# A nanobody against the ribosomal silencing factor RsfS

The surface this nanobody covers on RsfS, a protein from Gammaproteobacteria, is a largely hydrophobic face of beta strands, edged by charged residues and bordered by loops and short helices. Nothing here is measured in a laboratory: the structures are computed, and so is the effect of every swap.

Target sequence: MNSEQLLELVTTALEDIKAQNIRTIDVRGKTTLADYMVIASGTSGRHVQSAAESVALEAKKAGIQPLGVEGQESQEWVLVDLNDVIVHVMLPETRDFYNLEKLWLAEEAADTEKAAPEDPSLERVRRLRG

Starting nanobody: QVQLQESGGGLVQAGGSLRLSCAASERNAMILAMGWFRQAPGREREFLAQIKWFEDSTYYAESVKDRTTISRDNAKNTVYLEMNNLNADDTGIYFCAALAVVRGPKLKLGVYWGQGTQVTVSS

Backbone model:
């Protein structure tokens, strides 16, 4: 399966689960990470999870083993790594959130956090805000 | 991996303008947005502006929006900051930052910083 066929599989899966504001971005020649980036919104945290799971399931059915699904526990920003296609499923406010100055400051704190012990239950509020 | 290099700092006269550049170099990564921050001595790092890398979306801090422009040149993998009508309060170290997805053992979203460039505004 080439990356364009994989892209169509991904967008179809997202449409079938009624993900919103699906955007496809051709990143060939702009990065070596992937050929395409797909961004979509879910209407709830459960919908974000379900949309990401649907993409991963449909890829597996087509013989493409996902390299990973990251951030599912957040329910706000889930990444599906299909190698040639990277899929972002986000809540609308999280999608807008990376335009906000607070996101940049929160990411700086997270970089400092990598040197400190982590308790997932204590990080729950921070994940919900993104 | 994401590496950022700011340039264009230095001494500027009050009432003048600055134009900073930040060249990005990434490997196994994809930049989603870039931003500019600054830090004056004894103060906290201050957000100035950000731009999405694949969309026409910019956002500015209220304190500087009337005299500040962020722009990008995706072909050169570079983000720019222009700021007019400078005064002494604009003195500080200016930092470029990138929000990026990086593939290591697994895919990770993170913020990456340049080393900064000094801007000094004199009268």
């Amino acid at each position: 399966m080439n990356s364009e066929q994989l892209l169509e599989l991904v967008t179809t899966a997202l449409e079938d689960i009624k993900a919103q504001n699906i955007r496809t971005i051709d990143v060939r020649g702009k990065t070596t990470l992937a050929d395409y980036m797909v961004i979509a919104s879910g209407t709830s945290g459960r919908h974000v999870q379900s949309a990401a799971e649907s993409v991963a399931l449909e890829a597996k059915k087509a013989g493409i083993q996902p390299l990973g699904v990251e951030g599912q526990e957040s329910q706000e920003w889930v990444l599906v790594d299909l190698n040639d296609v990277i899929v972002h499923v986000m809540l609308p406010e999280t999608r807008d959130f990376y335009n906000l100055e607070k996101l940049w400051l929160a990411e700086e704190a997270a970089d400092t956090e990598k040197a400190a012990p982590e308790d997932p239950s204590l990080e729950r509020v921070r994940r919900l805000r993104g | 991996q994401v590496q950022l290099q700011e340039s264009g700092g230095g001494l500027v006269q009050a009432g003048g303008s600055l134009r900073l550049s930040c060249a990005a170099s990434e490997r196994n990564a994809m930049i989603l947005a870039m931003g500019w921050f600054r830090q004056a001595p004894g103060r906290e790092r201050e957000f100035l502006a950000q731009i999405k890398w694949f969309e026409d979306s910019t956002y500015y801090a209220e304190s500087v929006k009337d005299r500040t422009t962020i722009s990008r040149d995706n072909a050169k993998n570079t983000v720019y900051l222009e700021m007019n009508n400078l005064n002494a309060d604009d003195t500080g170290i200016y930092f470029c930052a990138a929000l990026a997805v990086v593939r290591g053992p697994k895919l990770k979203l993170g913020v990456y910083w340049g080393q900064g460039t000094q801007v000094t505004v004199s009268s």

Residues are numbered sequentially along each chain, not by an antibody scheme. Each design makes one swap in the binder and is compared with the working design, the best so far.

## CDR2 and the start of CDR3

What happens on swapping phenylalanine 54 to arginine in CDR2?

Result: Predicted affinity falls sharply. The ring rests on target Ile25, Val27 and Met37, whereas arginine loses Met37 as the pose shifts. A flexible, charged chain probably covers this greasy patch poorly.

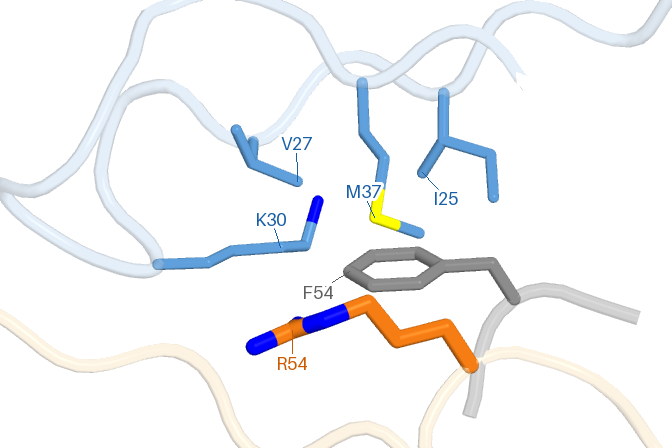
Phenylalanine 54 to arginine, with the old side chain gray, the new one orange, and target Ile25, Val27, Lys30 and Met37 blue. Throughout, dashed lines are the polar contacts of just the one model drawn; the description keeps to bonds found in a majority of the models.

How does alanine 98 to aspartate, in CDR3, fare?

Result: Predicted binding is much weaker. Alanine only grazes target Trp104, and the variant cannot be placed with confidence. That faint contact hardly explains the loss; the charge may disturb the loop's base.

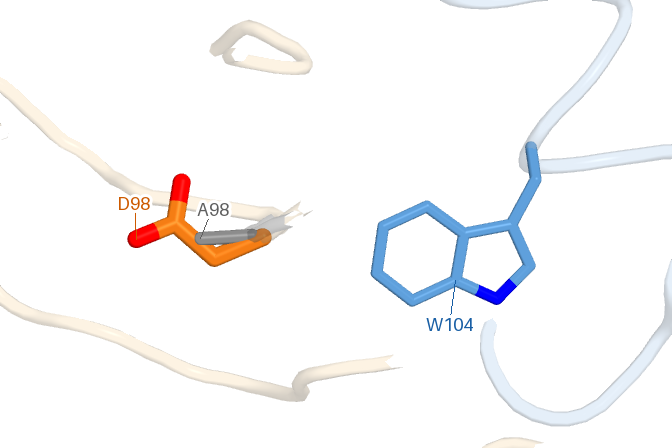
Alanine 98 to aspartate, overlaid on the earlier pose, near target Trp104.

What about its neighbor, leucine 99 to glutamine?

Result: Predicted affinity is about the same. Leucine lies against target Trp104, while glutamine just brushes it and Tyr98. Binder Leu32 gains contact with target Tyr98, perhaps compensating. Leucine stays.

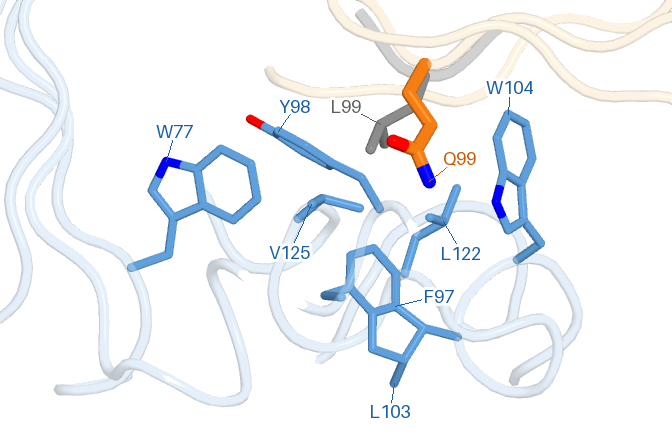
Leucine 99 to glutamine, with target Trp77, Tyr98 and Trp104.

Back in CDR2, what does glutamine 50 to arginine do?

Result: The predicted effect is neutral. In a shifted pose, a hydrogen bond to target Trp104 gives way to one with the backbone of target Asp96. This looks like an even trade, and glutamine stays.

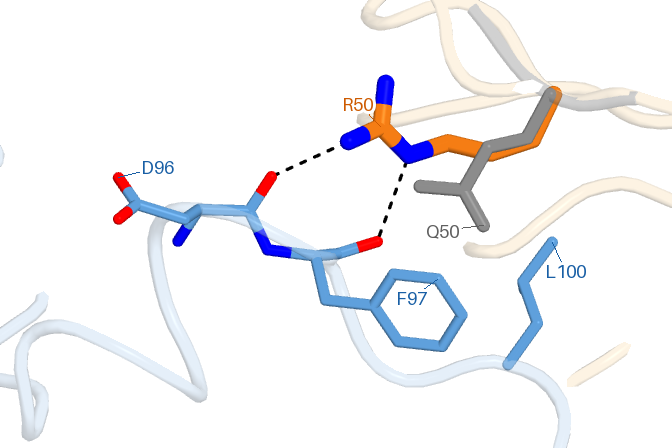
Glutamine 50 to arginine, both shown in the new pose, with target Asp96, Phe97 and Leu100.

## Where CDR1 and CDR2 meet the target's strands

How does the binder respond to phenylalanine 54 to tyrosine?

Result: Predicted affinity rises, and this becomes the working design. Tyrosine keeps target Ile25, Val27 and Met37 and adds Lys30, although binder Met30 leaves target Val27 as the pose moves. The ring plausibly preserves the packing while its hydroxyl suits the patch's polar edge.

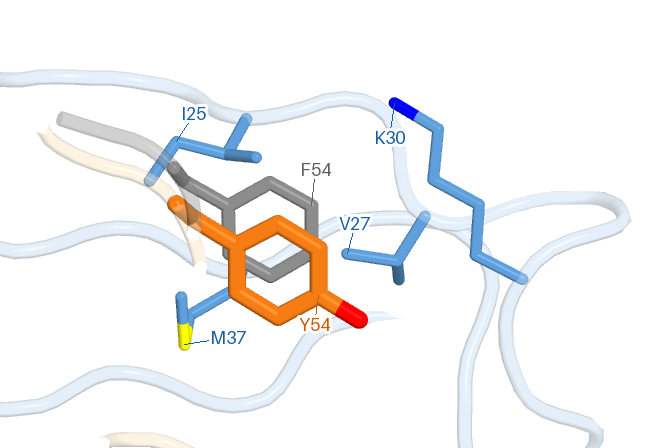
Phenylalanine 54 to tyrosine, with target Ile25, Val27, Lys30 and Met37.

Next door, what comes of glutamate 55 to phenylalanine?

Result: This design is expected to be a weaker binder. Glutamate, initially paired with target Arg23, forms a salt bridge with Arg95 in the working design. Phenylalanine instead leans on target Ile25 and Ile39, and the pose shifts, costing contacts elsewhere. The new packing apparently cannot replace the charge pair.

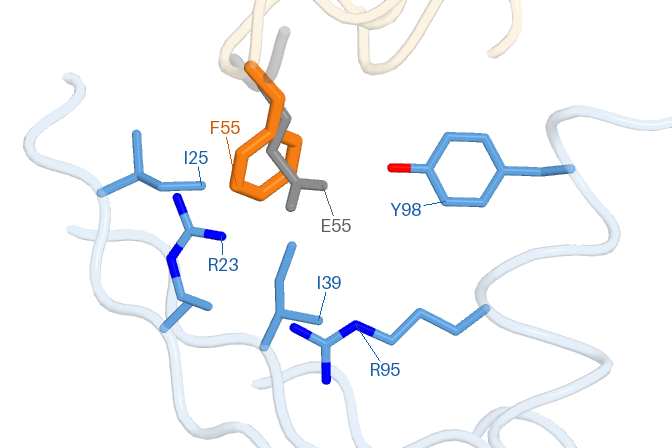
Glutamate 55 to phenylalanine, with target Arg23, Ile25, Ile39 and Arg95.

In CDR1, what follows from leucine 32 to lysine?

Result: The swap is strongly disfavored by the calculation. Leucine nestles against target Met37, Trp77 and His88; with lysine, no reliable pose emerges. Burying a charge among these side chains is probably costly.

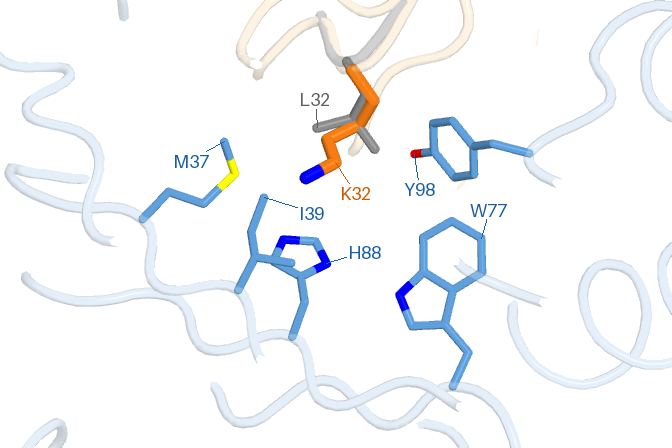
Leucine 32 to lysine, with target Met37, Trp77 and His88.

And tyrosine 54 to histidine?

Result: Predicted binding is weaker. Histidine keeps target Ile25 and Met37 but loses Val27 and Lys30 in a shifted pose. Its smaller, more polar ring seems unable to span the patch.

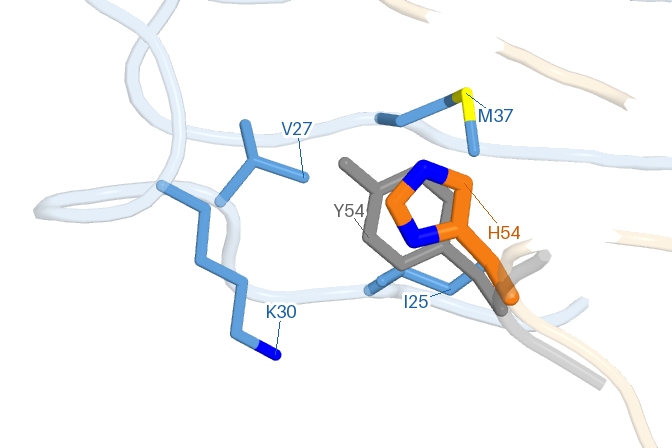
Tyrosine 54 to histidine, with target Ile25, Val27, Lys30 and Met37.

## Around the target's Trp104

What is the effect of alanine 98 to proline in CDR3?

Result: Predicted affinity drops steeply, and the binder's placement is uncertain. Alanine's light touch on target Trp104 again explains little. Proline and aspartate both fit poorly in strands, so the position may matter for the nanobody's own structure.

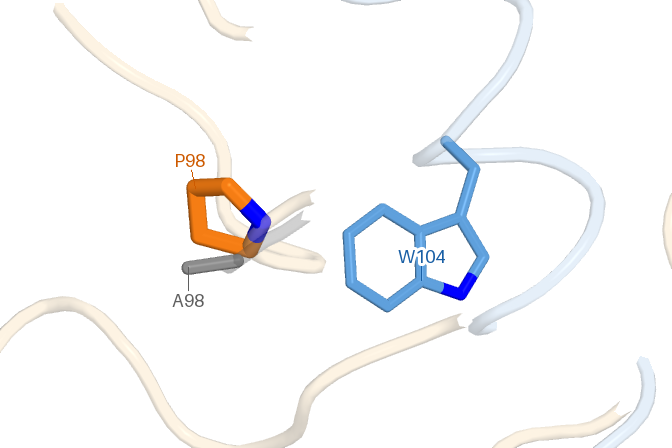
Alanine 98 to proline, overlaid on the earlier pose, near target Trp104.

Where does glycine 35 to tyrosine, in CDR1, lead?

Result: The predicted effect is positive, and the swap is carried forward. Glycine scarcely reaches target Trp104. Tyrosine presses on target Leu100 and hydrogen-bonds to the backbone of target Tyr98, probably filling space that glycine leaves empty. The interface rearranges: binder Phe37 moves from target Trp104 to Leu100, and binder Ala33 meets target Tyr98.

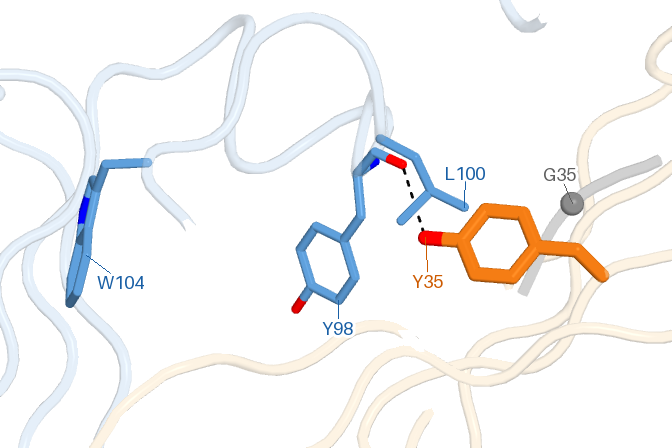
Glycine 35 to tyrosine, with target Tyr98, Leu100 and Trp104.

## Side chains across the three loops

How does glutamate 55 to arginine turn out in CDR2?

Result: The design is expected to be a far weaker binder, with no trustworthy pose. Glutamate is paired with target Arg23 again at this stage, so reversing the charge probably turns attraction into repulsion. Both swaps here point to a need for the acid.

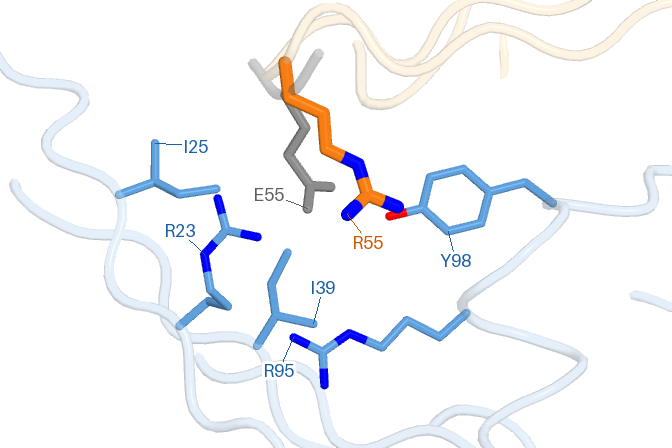
Glutamate 55 to arginine, overlaid on the earlier pose, with target Arg23 and Arg95.

What does leucine 32 to proline bring to CDR1?

Result: The predicted effect is strongly negative. Proline keeps target Met37 and touches Tyr98, but gives up Trp77 and His88 as the pose shifts. Together with lysine, this suggests the site needs both hydrophobicity and reach; proline may also distort the loop.

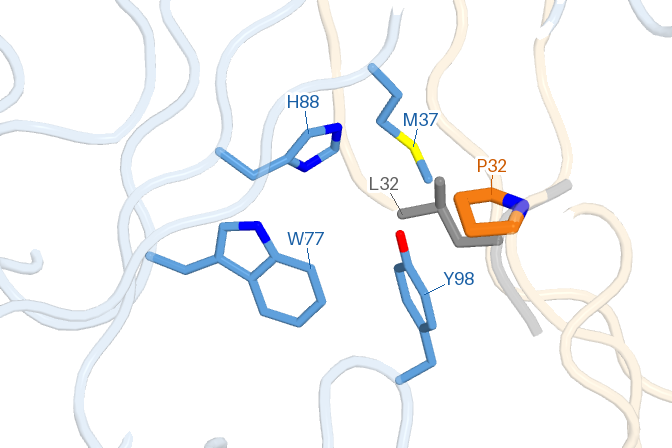
Leucine 32 to proline, with target Met37, Trp77, His88 and Tyr98.

Late in CDR3, what about glycine 110 to leucine?

Result: Predicted binding is essentially unchanged. Glycine skims target Glu108, while leucine rests on target Ala109 in an adjusted pose. This peripheral contact seems to add little, and glycine stays.

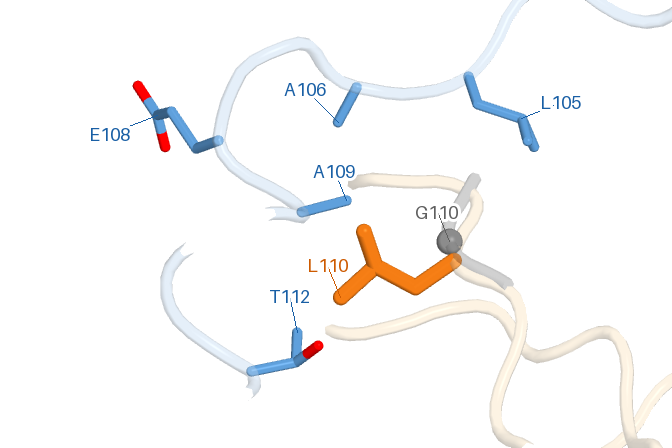
Glycine 110 to leucine, with target Glu108 and Ala109.

What happens with tyrosine 54 to glutamine in CDR2?

Result: Predicted affinity falls a long way. The pose shifts and glutamine, like histidine, holds only target Ile25 and Met37. The variants at this position suggest that a large, mostly nonpolar ring matters more than hydrogen-bonding ability.

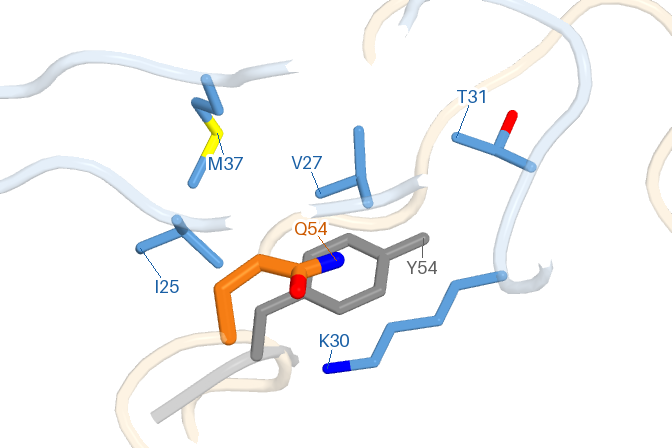
Tyrosine 54 to glutamine, with target Ile25, Val27, Lys30 and Met37.

## CDR3 and CDR2 on opposite sides of the interface

How does leucine 107 to threonine play out in CDR3?

Result: It is favored by the calculation and joins the working design. Leucine lies against target Asp81 and Ile86. Threonine gives up Ile86 but hydrogen-bonds to Asp81, and a small hydroxyl-bearing residue is plausibly a better neighbor for that acid. The pose also shifts, bringing binder Val101 onto target Leu79 and binder Arg103 onto target Leu67, while binder Leu32 leaves target Met37.

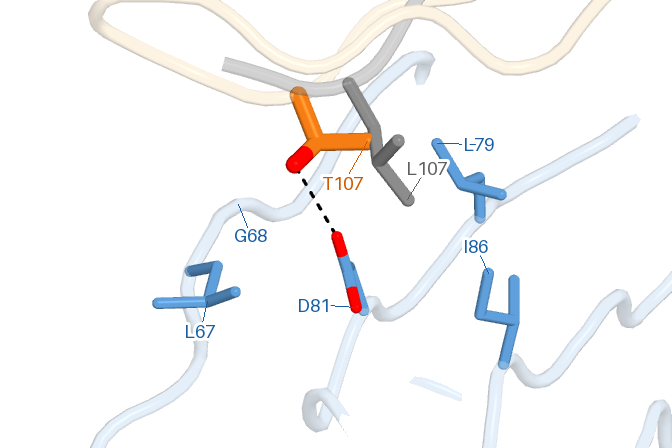
Leucine 107 to threonine, with target Leu67, Leu79, Asp81 and Ile86.

Two residues along, what does leucine 109 to phenylalanine change?

Result: Predicted affinity holds roughly level. Both side chains contact target Trp77, with phenylalanine exchanging target Leu105 for Glu70 and Leu79. The site appears to accept either hydrophobic shape, and leucine stays.

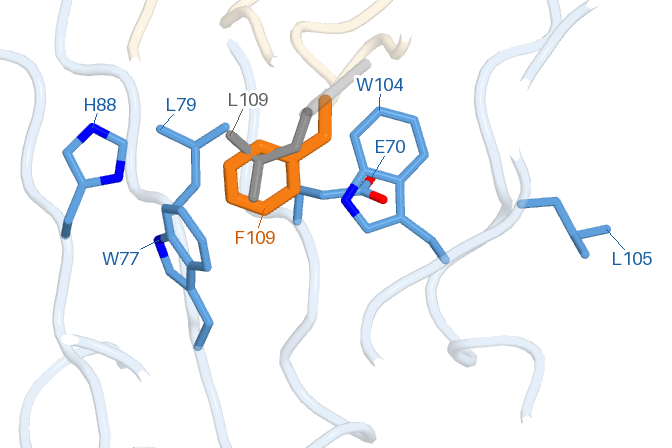
Leucine 109 to phenylalanine, with target Glu70, Trp77, Leu79 and Leu105.

In CDR2, what results from lysine 52 to tyrosine?

Result: Predicted binding is far weaker. Lysine hydrogen-bonds to the backbone of target Arg95 and lies along target Tyr98, while tyrosine finds no stable contact. The pose moves, and binder Ala33 and Phe47 lose target Tyr98 and Phe97, respectively. A rigid ring probably cannot follow the path of lysine's flexible chain.

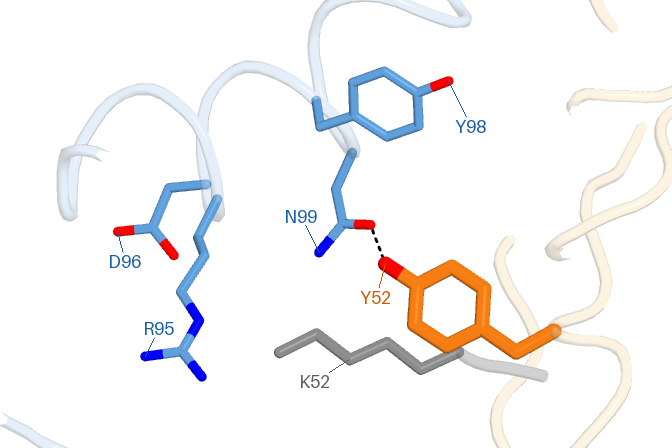
Lysine 52 to tyrosine, with target Arg95, Asp96 and Tyr98.

## The whole interface

The best design combines phenylalanine 54 to tyrosine, glycine 35 to tyrosine and leucine 107 to threonine. Its predicted binding is much stronger than the starting nanobody's, and its interface is modelled with confidence.

Final nanobody: QVQLQESGGGLVQAGGSLRLSCAASERNAMILAMYWFRQAPGREREFLAQIKWYEDSTYYAESVKDRTTISRDNAKNTVYLEMNNLNADDTGIYFCAALAVVRGPKTKLGVYWGQGTQVTVSS

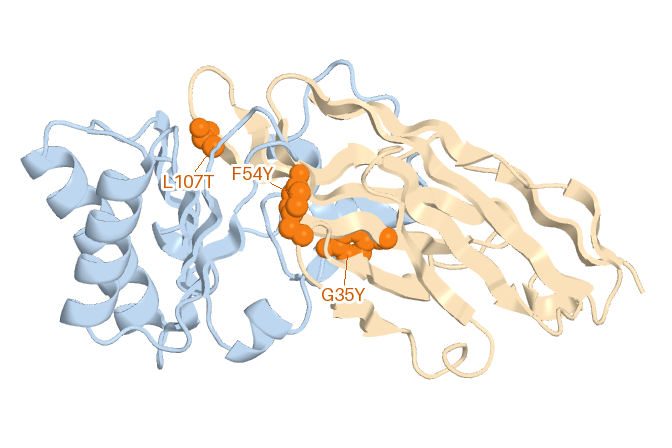
The final complex, with the target pale blue, the binder pale orange and the side chains that differ from the start as orange spheres.

On the target's hydrophobic face, the predictions favor a large aromatic ring at binder position 54, preferably tyrosine, reaching target Val27 and Lys30. They also favor leucine at 32 against target Trp77 and His88. Beside that face, binder Tyr35 and Lys52 each combine packing on target Tyr98 with a hydrogen bond to the target's backbone, and Tyr35 also covers target Leu100.

At the charged edges, the predictions favor an acid at 55 facing target Arg23 and a small hydrogen-bonding residue at 107 facing target Asp81. Binder Arg103 forms a salt bridge with the same aspartate, and binder Met30 and Val101 add hydrophobic packing, though none of these three is varied here.

Positions 50, 99, 109 and 110 tolerate the swaps tried, without predicted gain. The calculations argue against lysine or proline at 32, tyrosine at 52, charged or smaller polar side chains at 54, losing the acid at 55, and aspartate or proline in place of the binder's Ala98.